Biochemist: A methionine on one helix of the target, bacterial cyclic pyranopterin monophosphate synthase, lies surrounded by side chains from our 72-residue minibinder.

The target is: MTKKLSHYDSEGRARMVDVSSKRQTAREAEASAFVRMKPAVLRALPSNPKGDPLEVARMAGIMGAKRTSELIPMCHPLPLSHIAVTLRVCENGVAIASKVKTTAETGVEMEALVAASVAALTVYDMCKALDKGIEIREVMLERKSGGKSGDYERKKKRK

The starting binder is: GLSPEVEAALEEAEKNPSEETQEKLLEAAEKEFPAADIAKLKENRALFTDEEEAVEMLRVFIKQPDAMRRNQ

Structure prediction before any mutation:
């Protein structure tokens, strides 16, 4: 809540300090992706004797969020205060969720989408030798809060 | 797997996350990992200003089995 008002004198100085342009608010976004693959490939994922390939995808998604302004030309760098990427093995694939938080003047929808997308690409890369038919599906924004356009939450069927 | 030298440096970096312990971990890994992989780790490290997050990134990639790296 600290505001800097440096506009003091009889000179009638132009508004060097635009309080509205320096206002930062808490902003969050969540995104999802799904990587479809053969059940046999999914069963092979946990049998890696020396590592966890899903951990690589999680970290890749985090790094993707941090690099969003390098990848999406109209996105500016933002100070990201929290990035979470989770991956869950499902019957027909891997479900990916991302959550990104910032305190800034712009939202983090693209950072969440890039995180989910890069994690999905990393799952693809780790599994492609076993399944030529892997598909990355349903990359979507699920929720956002903050910003002047208000909140958003994707409607989902309960079943 | 990881050599005893790299494992010890990783354990120290996890216990005391700092620029110094990260540098020692990278020095140990550099003796055993391809130069291109080490260069990539150093570039990616710049994305992380938090020392604990940087060590987690190093841990995740250094611990992957050789077979996974060959599948690139």
């Amino acid at each position: 809540m600290t505001k800097k008002l440096s506009h003091y004198d009889s000179e009638g100085r132009a508004r060097m300090v635009d309080v509205s342009s320096k206002r930062q608010t808490a902003r969050e976004a969540e995104a999802s992706a799904f990587v479809r693959m053969k059940p046999a490939v999914l069963r092979a994922l946990p049998s890696n004797p020396k590592g966890d390939p899903l951990e690589v995808a999680r970290m890749a998604g985090i790094m993707g969020a941090k690099r969003t302004s390098e990848l999406i030309p109209m996105c500016h760098p933002l100070p990201l205060s929290h990035i979470a990427v989770t991956l869950r093995v499902c019957e027909n694939g891997v479900a990916i969720a991302s959550k990104v938080k910032t305190t800034a003047e712009t939202g983090v929808e693209m950072e969440a989408l890039v995180a989910a997308s890069v994690a999905a690409l990393t799952v693809y890369d780790m599994c492609k030798a076993l399944d030529k038919g892997i598909e990355i599906r349903e990359v979507m924004l699920e929720r956002k809060s903050g910003g002047k356009s208000g909140d958003y939450e994707r409607k989902k069927k309960r079943k | 797997g990881l050599s005893p030298e790299v494992e010890a440096a990783l354990e120290e970096a996890e216990k005391n996350p700092s620029e110094e312990t990260q540098e020692k971990l990278l020095e140990a890994a550099e003796k055993e990992f391809p130069a291109a992989d080490i260069a990539k780790l150093k570039e990616n490290r710049a994305l992380f200003t938090d020392e604990e997050e940087a060590v987690e990134m190093l841990r995740v990639f250094i611990k992957q089995p050789d077979a996974m790296r060959r599948n690139q």

What holds them together?

Structural biologist: These structures and outcomes are all predictions, with no measured affinities behind them. That methionine is target M59. With target I62 and M63 it forms a hydrophobic patch flanked by charged E55, R58, K66 and R67. The binder covers it with helices 3 and 4 and the loop between them.

Biochemist: Each design alters the current lead, initially the starting binder. Binder L47 rests on target M63 and R67, F48 covers target M59, I62, M63 and K66, and E56 pairs with target R58 while touching M59. True or false: L47M+F48D+E56M would favor binding.

Structural biologist: False; predicted binding is far worse, with no reliable pose. Burying a carboxylate in place of an aromatic ring and losing a salt bridge could both be costly, but the swaps can't be separated.

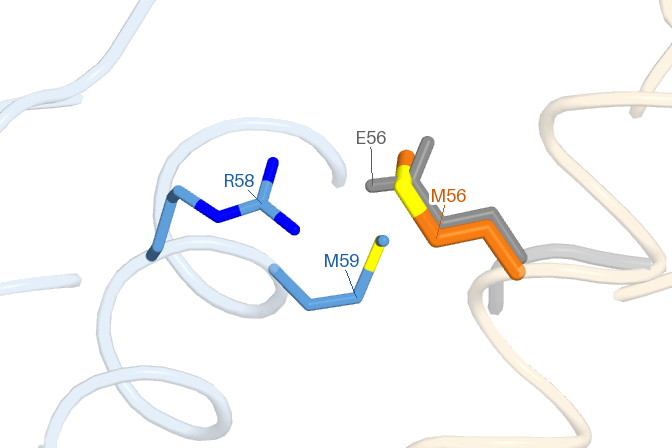
E56M near target R58 and M59, overlaid on the earlier pose, with the old side chain gray, the new orange and target residues blue. Throughout, dashed lines are the polar contacts of just the one model drawn; only those that persist from model to model count as bonds in the text.

Biochemist: M68, on binder helix 4, grazes target M126. Were the binder to carry M68I, how would it fare?

Structural biologist: Likely on par with the current lead, which stays. Isoleucine settles against target K50 and M126, but that extra contact brings no evident gain.

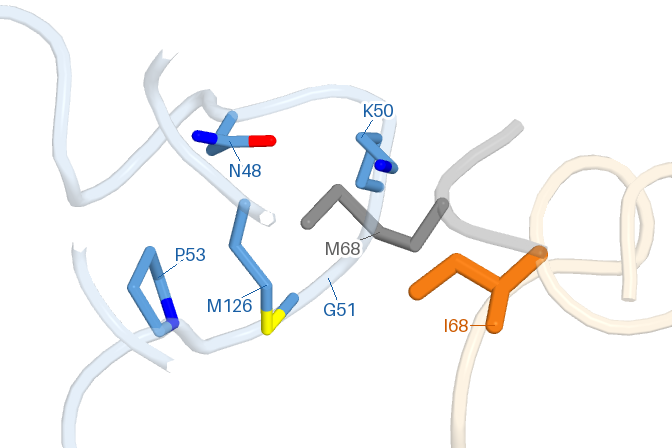
M68I with target K50, G51 and M126.

Biochemist: F61, on the same helix, lies against target M59 and M63. If F61K were made, would binding suffer?

Structural biologist: Yes, it is predicted to. Lysine only brushes target M63, and binder Q64 loses target V56. The methionines probably need a broad nonpolar partner, which a slender, charged side chain cannot supply.

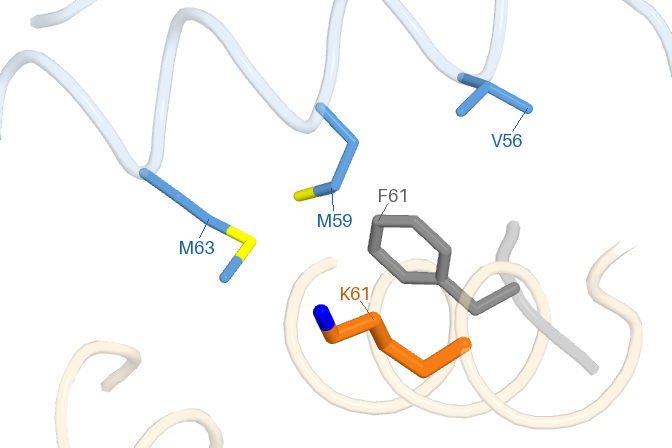
F61K with target V56, M59 and M63.

Biochemist: Binder G1 has no steady partner, V60 sits against target E55 and M59, and M68 skims target M126. True or false: G1Q+V60K+M68L would help.

Structural biologist: False; the prediction is much worse and gives no dependable placement. I suspect the charge introduced beside target M59, though nothing isolates it.

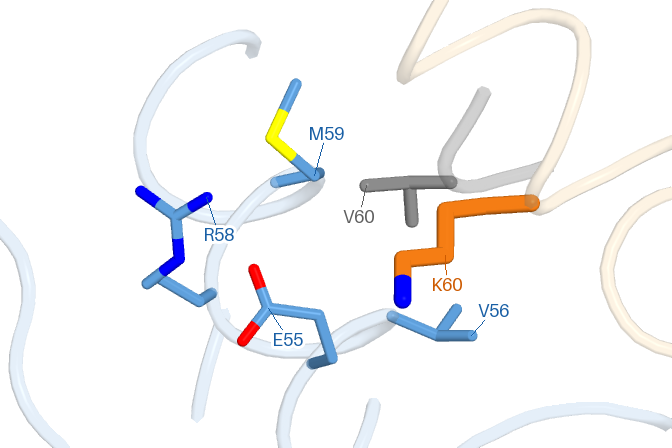
V60K with target E55, V56, R58 and M59.

Biochemist: Binder E53 forms a salt bridge with target K66, P65 meets the target loop at K50 and G51, and L47 leans on target M63 and R67. How would L47E+E53L+P65V fare?

Structural biologist: Likely far below the current lead, and the pose becomes uncertain. Putting charge at a hydrophobic contact while removing it from a salt bridge may spoil both.

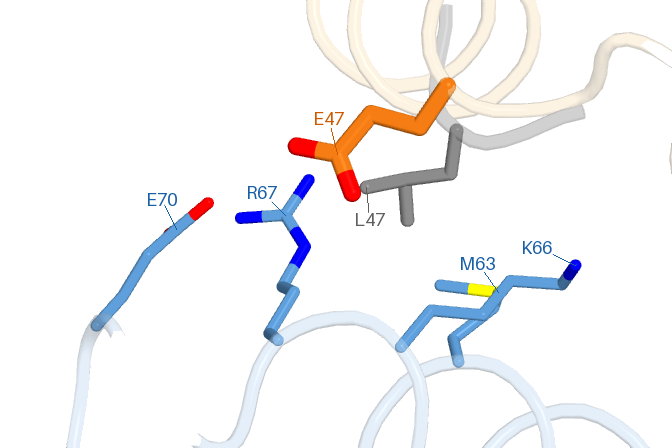
L47E overlaid on the earlier pose, with target M63, K66, R67 and E70.

Biochemist: Binder E43 just reaches target R67, next to L47's contact with target M63 and R67, while binder K63 has no lasting partner. Would binding suffer with E43D+L47F+K63N?

Structural biologist: Yes, severely, according to the prediction, which yields no trustworthy complex. Phenylalanine may be too bulky for the leucine's place, although the other swaps could contribute.

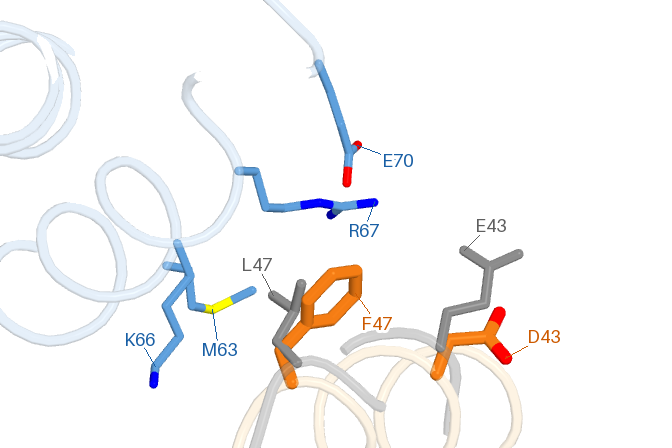
L47F+E43D with target M63, K66, R67 and E70.

Biochemist: Back to binder E56, with its salt bridge to target R58 and contact with M59. True or false: E56Y would favor binding.

Structural biologist: False; it is expected to weaken it. Tyrosine hydrogen-bonds to target E55 and R58 and still touches M59, but the salt bridge goes. Binder E53 also loses target K66, and V60 loses target M59. Neutral hydrogen bonds seem a poor trade for the charge pair, and the ring may displace its neighbors.

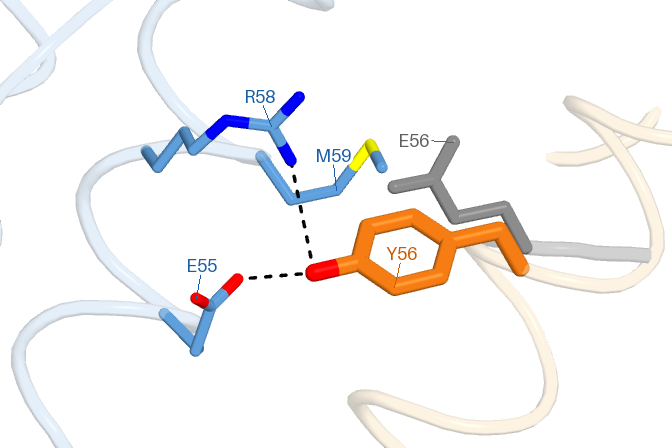
E56Y with target E55, R58 and M59.

Biochemist: How would V6T+E52A+E56D fare? Binder V6 in helix 1 and E52 in helix 4 have no steady partners, and E56 again meets target R58 and M59.

Structural biologist: Likely better, and it becomes the current lead. Aspartate keeps both contacts, while T6 and A52 stay clear of the target. A shorter acid might hold the salt bridge with less flexibility, but the contacts don't show which swap helps.

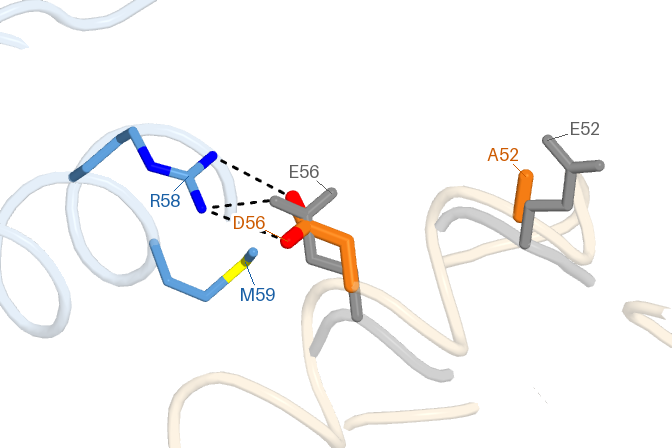
E56D+E52A with target R58 and M59.

Biochemist: Binder M57 nestles against target M59. If M57G were made, would binding suffer?

Structural biologist: Yes, the modelled binding declines. Glycine hardly reaches target M59, so it probably leaves a gap, and it may loosen helix 4 too.

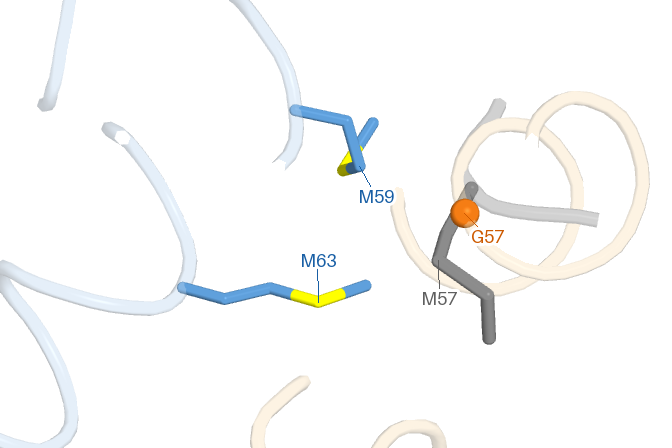
M57G with target M59 and M63.

Biochemist: Besides M57 on target M59, binder V60 now touches target E55, V56 and M59, and terminal Q72 has no stable contact. True or false: M57W+V60M+Q72E would help.

Structural biologist: False; computed binding falls sharply, with no convincing pose. Enlarging two neighbors of target M59 together may overcrowd it.

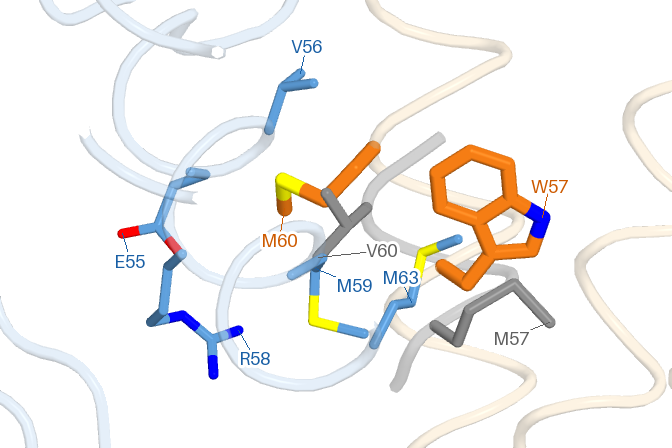
V60M+M57W with target E55, V56, R58, M59 and M63.

Biochemist: And how would L47F+F48L+Q72N fare? Binder L47 contacts target M63 and R67, F48 spans target M59, I62, M63 and K66, and Q72 is free.

Structural biologist: Likely far worse, without a credible docked arrangement. Exchanging leucine and phenylalanine preserves their combined greasiness, so shape probably matters. Both designs with L47F fare badly, but neither tests it alone.

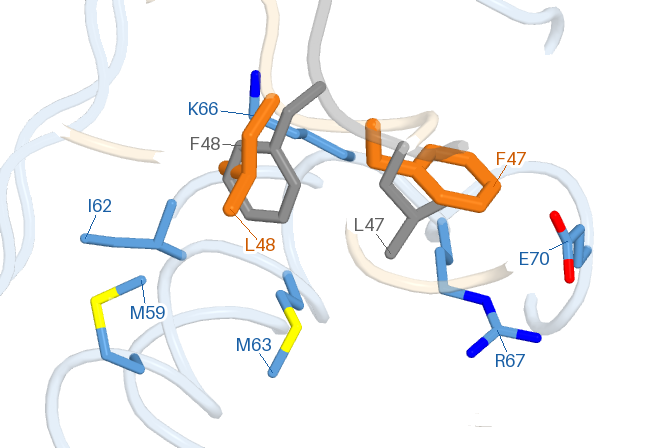
L47F+F48L with target M59, I62, M63, K66 and R67.

Biochemist: In the current lead, binder P65 touches target G51. Would binding suffer with P65A?

Structural biologist: No, it is predicted to improve, so we carry this forward. Alanine makes no steady contact itself. However, binder Q64 gains a hydrogen bond to the backbone of target K50, and binder N71 rests on target P49 and bonds to its backbone. Proline lacks the amide hydrogen a helix needs, so replacing it plausibly lets the end of helix 4 settle against the target loop.

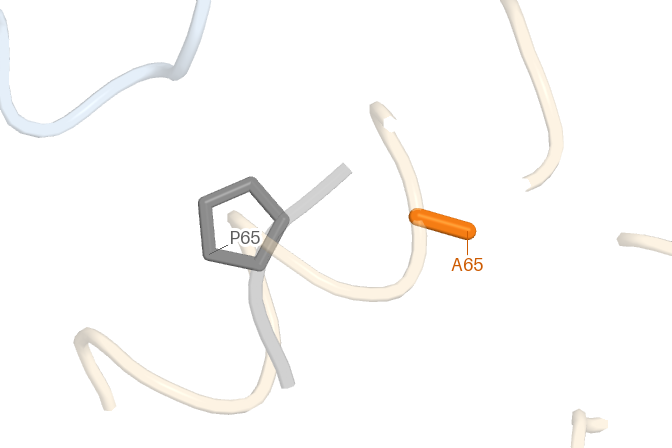
P65A, with the old binder overlaid on the new pose and no target residue near enough to draw.

Biochemist: Binder L47 now meets target M63, K66 and R67, and F61 meets target M59 and M63. Q64 touches target V56 and bonds to the K50 and D52 backbone. True or false: L47I+F61W+Q64R would favor binding.

Structural biologist: False; the predicted loss is large. Isoleucine keeps the same partners. Arginine retains target K50 and V56 and reaches M126, but drops D52. Tryptophan loses steady contact altogether. Uncovering the methionines is a plausible cause, echoing F61K, though it isn't isolated here.

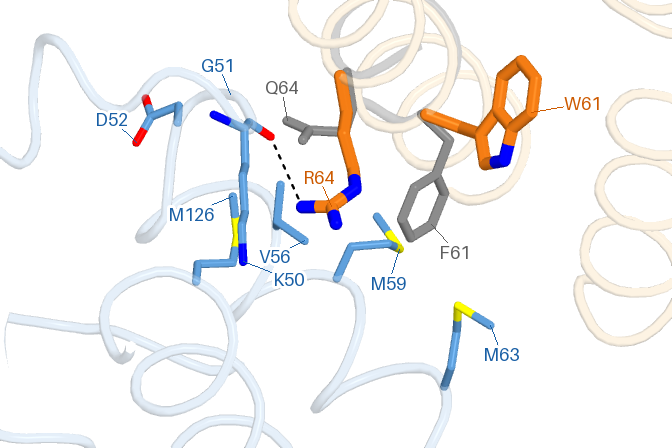
Q64R+F61W with target K50, D52, V56, M59, M63 and M126.

Biochemist: Binder E43 currently has no steady partner. D56 pairs with target R58, touches M59 and sits near E55, while V60 contacts target V56 and M59. How would E43K+D56K+V60I fare?

Structural biologist: Likely much worse. Binder K43 approaches the like charge of target R67, and K56 only skims target R58 and M59. I60 adds target E55, but binder E53 and Q64 lose their bonds to target K66 and K50. Lysines facing arginines suggest repulsion.

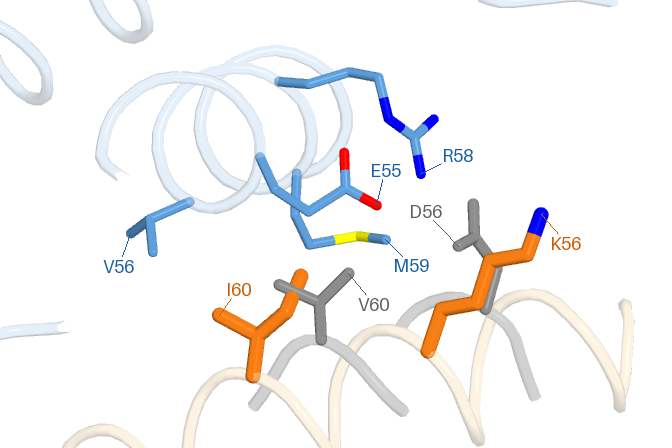
V60I+D56K with target E55, V56, R58 and M59.

Biochemist: E14, in binder helix 1, makes no regular target contact. Would binding suffer with E14L?

Structural biologist: No, it should hold steady in the prediction, and the current lead stays. Leucine also remains away from the target, which probably explains it.

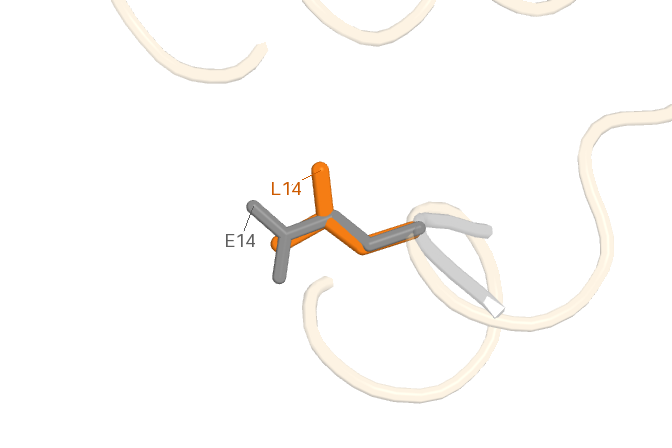
E14L, with no target residue near enough to draw.

Biochemist: Binder K24 in helix 2 and E51 in helix 4 lack steady partners, while M68 now lies on target K50. True or false: K24A+E51P+M68I would favor binding.

Structural biologist: True, as predicted, and it becomes the current lead. I68 stays on target K50, A24 and P51 make no steady contact, and binder Q64 loses its bond to target D52. These contacts don't explain the gain, and M68I alone was neutral earlier. Proline can stabilize the start of a helix, so P51 may help, but that is conjecture.

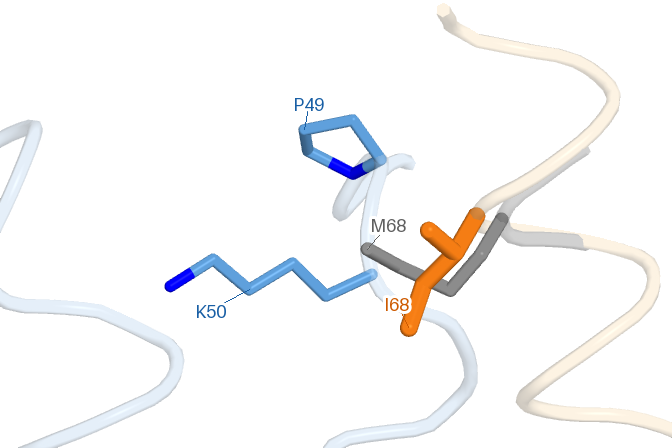
M68I with target P49 and K50.

Biochemist: Which design is best overall?

Structural biologist: That one, carrying V6T+K24A+E51P+E52A+E56D+P65A+M68I. Its predicted binding is far better than the starting binder's, with a confidently modelled interface.

Its sequence is: GLSPETEAALEEAEKNPSEETQEALLEAAEKEFPAADIAKLKENRALFTDPAEAVDMLRVFIKQADAIRRNQ

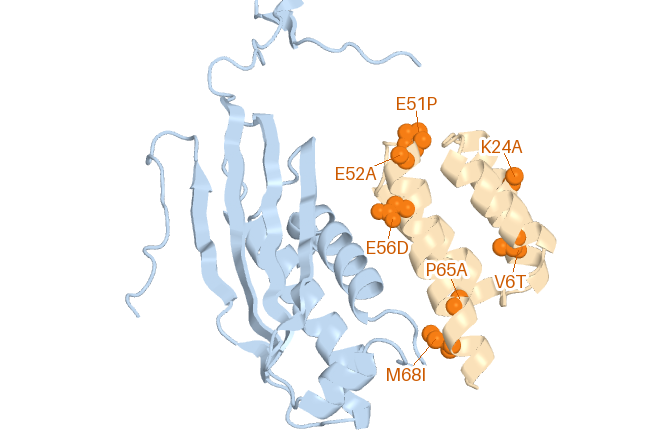
The final complex, with the target pale blue, the binder pale orange and side chains that differ from the start as orange spheres.

Biochemist: So what does this target want from a binder?

Structural biologist: The predictions favor a closely fitted hydrophobic cover for target M59, I62 and M63, made from binder L47, F48, M57, V60 and F61. Single swaps support the methionine at 57 and phenylalanine at 61; evidence for the others comes from combined swaps. At the rim, they favor acids at binder 53 and 56, facing target K66 and R58. Farther along, they favor alanine over proline at binder 65, with Q64 and N71 bonding to the target loop's backbone and I68 resting on target K50. They argue against charges, gaps or extra bulk in the hydrophobic cover, and against lysines facing the target's arginines.